An arginine at the end of a run of largely hydrophobic helical residues was the most distinctive feature of the site on the target, a PPOX class F420-dependent oxidoreductase from Chloroflexota. The binder was an antibody Fv. No design was made or assayed, and all structures and binding outcomes were computed.

Target: MTLKQFEKQQYLNIETFRKNGQGVKTPVWFVQDGETLHVWTQAGSGKAKRIRNNSKVRVTPSTASGEPTGEWLDAQASTDESPASIKHVETLMKRKYKTMFYIFGMLGRLRGGAKYTDIKIKL

Starting design: VH: QVQLVESGGGVVRPGRSLRLSCAASGFTVREYVMNWVRQAPGKGLEWVAYIYLDPDNKYYRDSVKGRFTISRDDSKNTLYLQMNSLRTEDTAVYYCARNYIYEKDKNYYAAGMDVWGLGTTVTVSS VL: DIVMTQSPLSLSVTPGEPASISCRSSQSLLIPKGLQVLDWYLQKPGHSPQLLIYLASNRFSGVPDRFSGSGSGTEYTLKISRVEAEDVGVYYCMQMLEVPFTFGQGTKLEIK

The predicted pose of the binder on its target:
Amino acid sequence: MTLKQFEKQQYLNIETFRKNGQGVKTPVWFVQDGETLHVWTQAGSGKAKRIRNNSKVRVTPSTASGEPTGEWLDAQASTDESPASIKHVETLMKRKYKTMFYIFGMLGRLRGGAKYTDIKIKL
Amino acid sequence: QVQLVESGGGVVRPGRSLRLSCAASGFTVREYVMNWVRQAPGKGLEWVAYIYLDPDNKYYRDSVKGRFTISRDDSKNTLYLQMNSLRTEDTAVYYCARNYIYEKDKNYYAAGMDVWGLGTTVTVSS
Amino acid sequence: DIVMTQSPLSLSVTPGEPASISCRSSQSLLIPKGLQVLDWYLQKPGHSPQLLIYLASNRFSGVPDRFSGSGSGTEYTLKISRVEAEDVGVYYCMQMLEVPFTFGQGTKLEIK
Repeated sequence: MTLKQFEKQQYLNIETFRKNGQGVKTPVWFVQDGETLHVWTQAGSGKAKRIRNNSKVRVTPSTASGEPTGEWLDAQASTDESPASIKHVETLMKRKYKTMFYIFGMLGRLRGGAKYTDIKIKL
Repeated sequence: QVQLVESGGGVVRPGRSLRLSCAASGFTVREYVMNWVRQAPGKGLEWVAYIYLDPDNKYYRDSVKGRFTISRDDSKNTLYLQMNSLRTEDTAVYYCARNYIYEKDKNYYAAGMDVWGLGTTVTVSS
Repeated sequence: DIVMTQSPLSLSVTPGEPASISCRSSQSLLIPKGLQVLDWYLQKPGHSPQLLIYLASNRFSGVPDRFSGSGSGTEYTLKISRVEAEDVGVYYCMQMLEVPFTFGQGTKLEIK
């Protein structure tokens, strides 16, 4: 039931929490691999920092603007900056988003400067 | 001075080949998404192909796929379009163009094409 | 393929008056972070195209502030607040969301 609402969905909205408990909702690209949802993002991003401090998140499938298209679900998230994990999520992203991932995702990776992380989300 | 200069156009019969060159100056071509765009006489703009920073990542419009090859020589800072099995519908001015790299919050995106060459004319007629 | 439809295809404008050009896409051009993958170009007579607006609403460097872009999803507009003689040419919208990248048909702007 819970993972079913993410099938064939283009985007999800992830809510991550500040130290004071305030939620921050962010629409993101994601890919499902088995029972894990993956997000690929900069390691220094706000969402990555918040997850490292508090692994509790909420997720829903969404439009590109972040409007929910399903129900918000509680989940646990972790970051993984290992080269193997990053290569794995990049492979999945290239398969799902194709040209869009190259044109709008990979430039920061290839031009250097920013470090990236896999975000693993388990419901 | 950022500049693109196309060359290699000409008049050829159908079935023949041409190789277009696009010499870049003022920037390093391997750091950008590069495009070929064409315009038939009296018609609008038509995207033909792009080559990504990783040169194995290339894409073509369907009408030229299998006949045209986009490539890049990084040592010469030059983009190419090899056009085989030319048809009359390939008659156009061919532009090379560079995508603008938009940066926001340390993210990089390829946006519209900010640098265009002057074009080189290809005429395919019997 | 994403079809880009421009309206009108031709405009005749008195200098100093506003002009407005619409572009509709056959599917949404919106991606996360509020980016809309729609660009506007001007091709002046006898010249190669030049970038005016990128990502729907960003004015490219050196473009006069009388040009503005707006829109969301599938509907986009280019506005010129006061048309000048140098604005004559053909205006194109273009999507770069998915291959093949596609242009609108063009809108020819002339001075009355």

Numbering is sequential along each chain. Binder residues carry the prefix VH or VL, and unprefixed residues belong to the target. Each variant was compared with the parent sequence, the best design up to that point.

## Variant 1

VH N57K/VL L30F replaced a CDR-H2 asparagine lying against Y102 and a CDR-L1 leucine touching loop residues A64 and S65. In predicted binding, the advantage went to the parent sequence. The variant could not be placed reliably on the target, so its contacts offered no explanation.

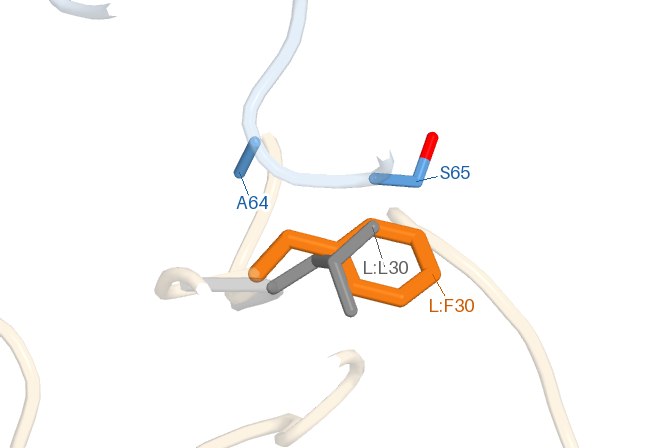
VL L30F is shown beside A64 and S65, with the old side chain gray, the new one orange and target residues blue. Only one of the repeated predictions is pictured each time, with dashes for its possible hydrogen bonds; a bond that most other predictions lack is treated as absent in the text.

## Variant 2

VH N57S/VL L30M put a smaller side chain at the Y102 contact and a more flexible one at the A64 and S65 contact. In the model, the pair weakened binding. The binding geometry was again uncertain, and neither substitution could be singled out.

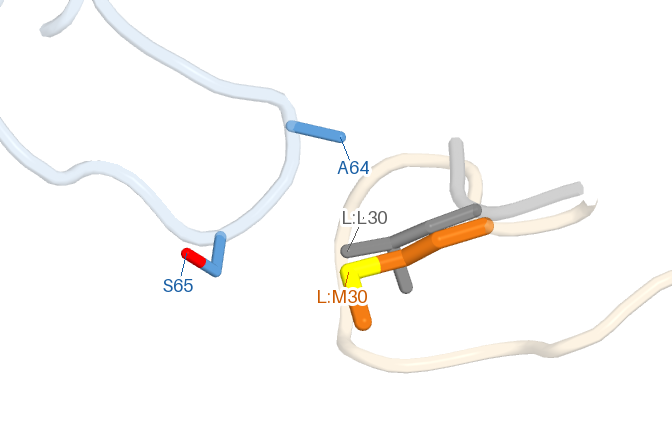
VL L30M is shown with A64 and S65.

## Variant 3

VH V33T/A110V changed two neighbors of I103: a CDR-H1 valine that packed against it and a CDR-H3 alanine that shared a backbone hydrogen bond with it. The predicted result was, in a word, worse. VH T33 made no stable contact, and VH V110 only grazed L107. VH N57 gained a hydrogen bond to Y102, while VL L30 left S65. Losing the hold on I103 was the likely cost.

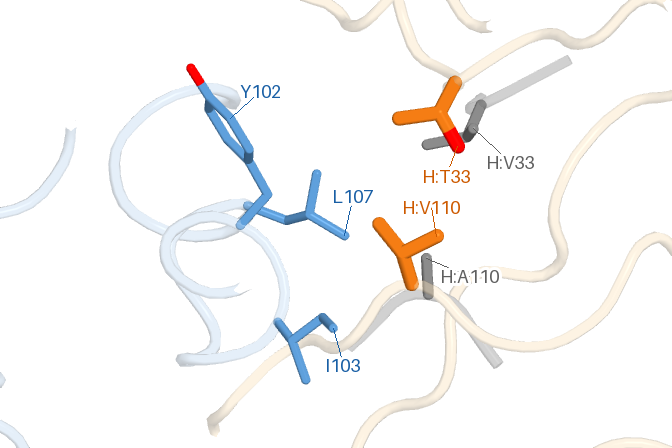
VH V33T/A110V is shown with Y102, I103 and L107.

## Variant 4

VH Y32I replaced a CDR-H1 tyrosine that just reached R111. The resulting complex was predicted to be less tight than that of the parent sequence. VH I32 had no persistent target contact, and VH I101 lost L107, suggesting that the ring had helped position CDR-H3.

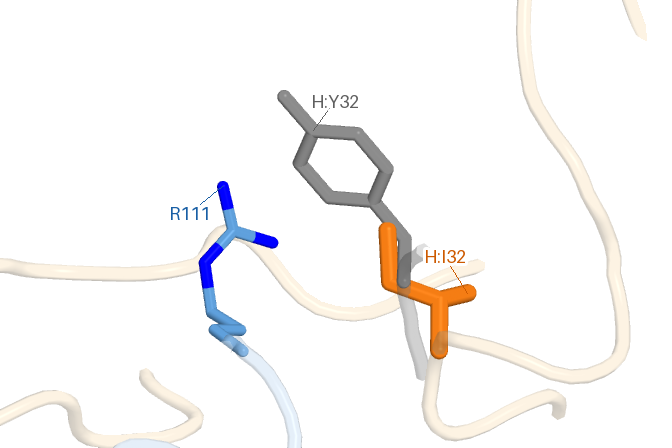
VH Y32I is shown near R111.

## Variant 5

VH A110M/VL P32W enlarged the alanine bonded to the I103 backbone and a CDR-L1 proline nestled among Y11, P27, V28 and W29. The computed comparison favored the parent sequence. No dependable pose emerged, so crowding at either position remained only a possibility.

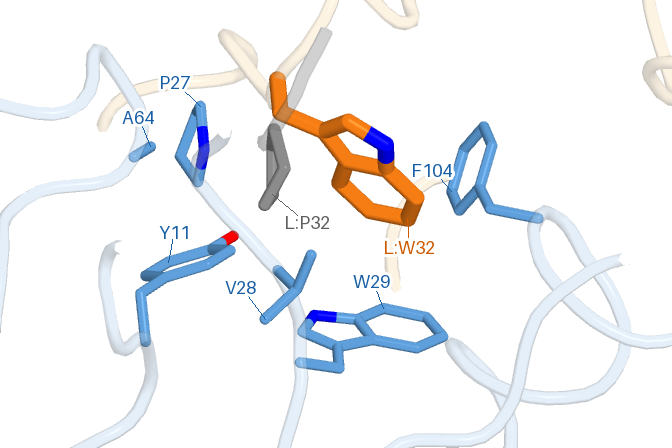
VL P32W is shown with Y11, P27, V28, W29, A64 and F104.

## Variant 6

VL I31W replaced a CDR-L1 isoleucine resting on M100 and F104. This made modelled binding far weaker. No contacts could be assigned with confidence, but the indole ring may have been too large for the space isoleucine occupied.

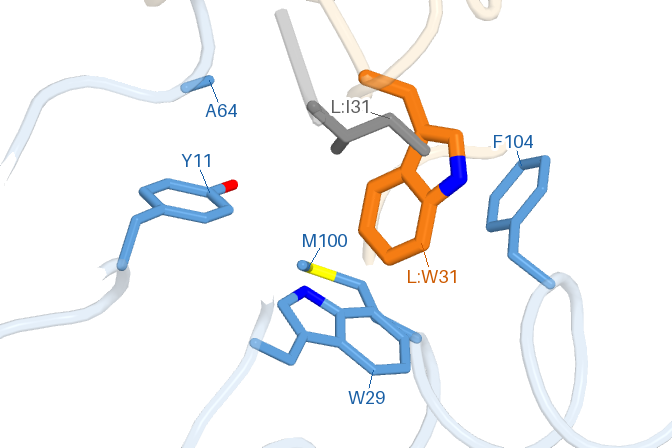
VL I31W is shown with Y11, W29, A64, M100 and F104.

## Variant 7

VH L53M/VL V37N altered a CDR-H2 leucine spanning L107, L110 and R111, and a CDR-L1 valine touching F104. In short, the prediction was far worse. The pose was unreliable. A polar amide beside F104 may have been costly, although the methionine could also have contributed.

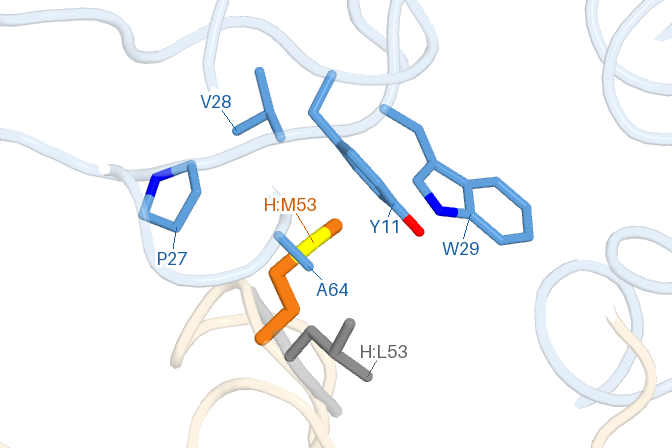
VH L53M is shown with Y11, P27, V28, W29 and A64, with the old binder superimposed on the new pose.

## Variant 8

VH Y52F removed the hydroxyl from a CDR-H2 tyrosine that hydrogen-bonded to the Y102 backbone and lay against Y102, L107 and L110. The variant was predicted to bind more tightly and became the parent sequence. VH F52 kept all three packing partners and added M106. Without a hydroxyl to satisfy, the ring probably settled better into this nonpolar patch.

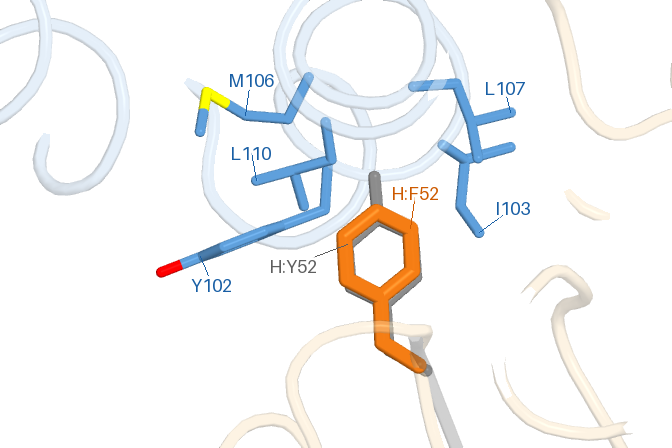
VH Y52F is shown with Y102, I103, M106, L107 and L110.

## Variant 9

VH V33I/I101D enlarged the valine on I103 and placed a charge at a CDR-H3 position touching L107 and R111. Predicted binding was about tied, and the parent sequence was retained. VH D101 formed a salt bridge with R111, while VH I33 only brushed I103. VH Y108 traded G112 for R111, and packing on I103 passed from VH A110 to VL F101. The salt bridge may simply have offset lost hydrophobic contact.

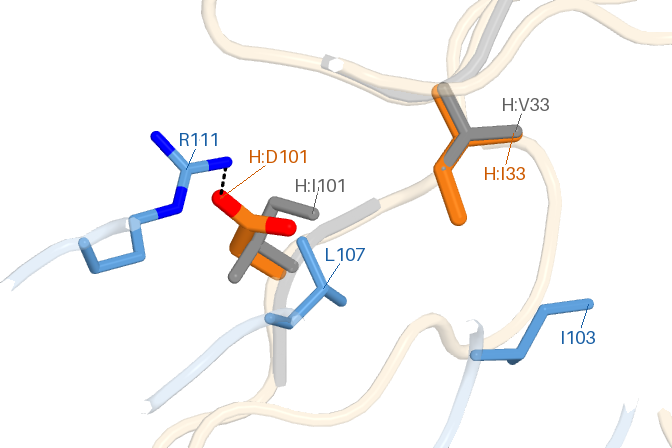
VH V33I/I101D is shown with I103, L107 and R111.

## Variant 10

VH L53R introduced a positive charge where leucine had met L107, L110 and R111. It reduced the binder's computed affinity. VH R53 kept only L110, VH F52 lost Y102 and M106, and VH V33 lost I103. Repulsion from R111 and the cost of burying a charge plausibly loosened the surrounding interface.

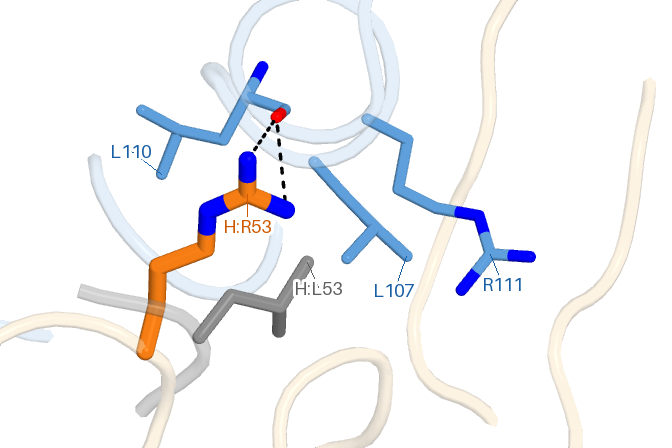
VH L53R is shown with L107, L110 and R111.

## Variant 11

VH D56S/N57V changed a CDR-H2 aspartate with no lasting target contact and the asparagine beside Y102. In a word, the prediction was better, and both substitutions were carried forward. VH S56 remained unengaged, while VH V57 kept Y102 and was joined there by VH Y59. VH Y108 also reached R111, and VL P32 reached A64. Valine may have suited the aromatic ring better than an amide did, but its effect was not separated from that of removing the charge.

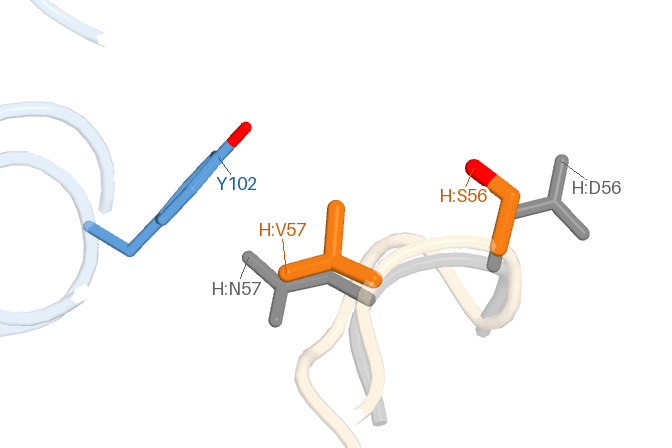
VH D56S/N57V is shown with Y102.

## Variant 12

VL K33G/Q36E changed two CDR-L1 residues, neither in steady contact with the target. The predicted advantage went to the variant, which became the parent sequence. Neither new residue engaged the target, although VL P32 recovered a V28 contact present in the starting design. The contacts explained little, and altered loop shape or charge may have been responsible.

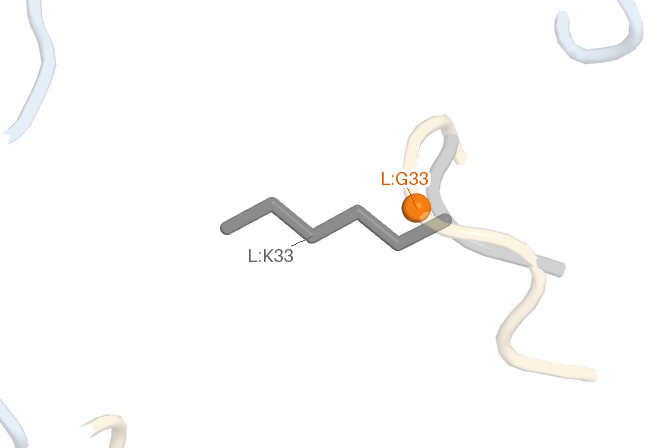
VL K33G is shown with no target residue close enough to draw.

## Variant 13

VH E31D/VL I31L shortened a CDR-H1 glutamate whose backbone hydrogen-bonded to R111 and reshaped the side chain on M100 and F104. Modelled affinity was essentially unchanged, and the parent sequence was kept. All these contacts persisted, consistent with a backbone bond indifferent to side-chain length and a patch accepting either aliphatic isomer.

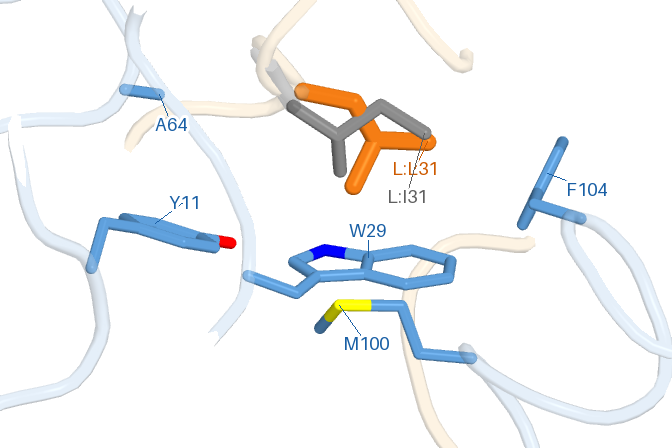
VL I31L is shown with Y11, W29, A64, M100 and F104.

## Variant 14

VL P32F/L97F put aromatic rings in place of the proline contacting Y11, P27, V28, W29 and A64, and a CDR-L3 leucine on M100. Put briefly, predicted binding was far worse. VL F32 retained only Y11 and W29, VL F97 stayed on M100, and VL L35 lost F104. The losses suggested that compact proline fitted better, although neither substitution was examined alone.

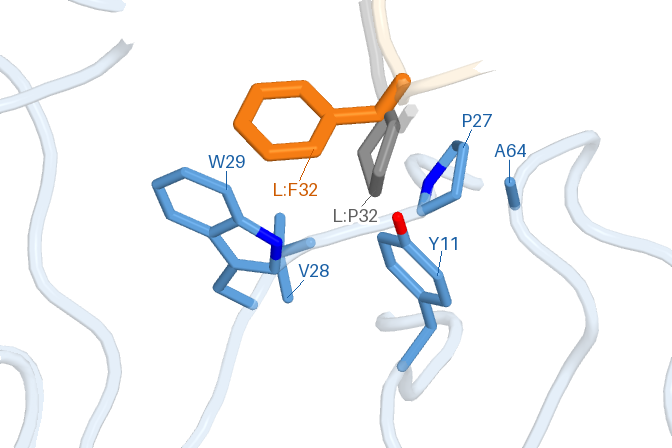
VL P32F is shown with Y11, P27, V28, W29 and A64.

## Variant 15

VH F52Y/V57N restored the starting residues at two positions touching Y102, the first of which also met M106, L107 and L110. This complex was predicted to be less tight than that of the parent sequence. VH Y52 hydrogen-bonded to the Y102 and L107 backbones but no longer packed against M106 or L107, while VH N57 stayed on Y102. VH L53 lost R111, VL I31 lost M100 and VL L35 lost F104. The hydrogen bonds apparently did not repay the lost packing.

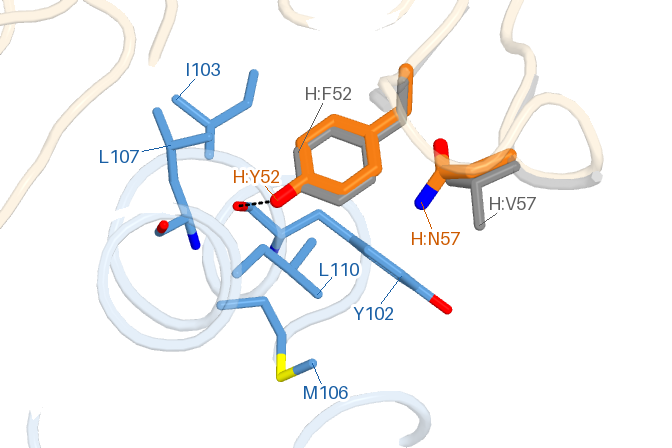
VH F52Y/V57N is shown with Y102, I103, M106, L107 and L110.

## Final design

The best design was variant 12, carrying VH Y52F/D56S/N57V and VL K33G/Q36E. Its predicted binding was far better than that of the starting design, and its interface was modelled with confidence.

Final sequence: VH: QVQLVESGGGVVRPGRSLRLSCAASGFTVREYVMNWVRQAPGKGLEWVAYIFLDPSVKYYRDSVKGRFTISRDDSKNTLYLQMNSLRTEDTAVYYCARNYIYEKDKNYYAAGMDVWGLGTTVTVSS VL: DIVMTQSPLSLSVTPGEPASISCRSSQSLLIPGGLEVLDWYLQKPGHSPQLLIYLASNRFSGVPDRFSGSGSGTEYTLKISRVEAEDVGVYYCMQMLEVPFTFGQGTKLEIK

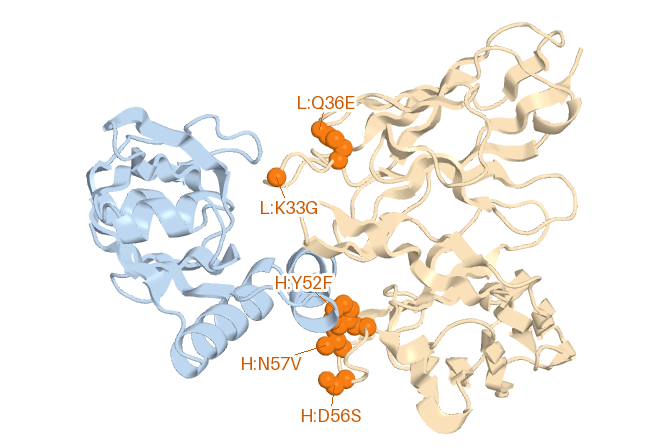
The final complex is shown with the target pale blue, the binder pale orange and side chains that differ from the start as orange spheres.

## What the predictions favored

The predictions favored nonpolar coverage of the target's helical face: phenylalanine at VH 52 against Y102, M106, L107 and L110, leucine at VH 53 and, together with VH S56, valine at VH 57. CDR-H3 added packing through VH I101, VH Y108 and VH Y109, and hydrogen bonds to Q42, I103 and G108. In CDR-L1, the preferred designs had isoleucine or leucine at VL 31 over M100 and F104, proline at VL 32 against Y11 and W29, and the noncontacting pair VL G33/E36.

The changes to avoid were a hydroxyl on the VH 52 ring, arginine at VH 53, isoleucine in place of VH Y32 and especially tryptophan at VL 31. Aromatics at VL 32, larger residues at VH 110 and asparagine at VL 37 were also disfavored, though only in paired substitutions. Overall, close hydrophobic fit appeared to serve predicted binding better than an added hydrogen bond or salt bridge.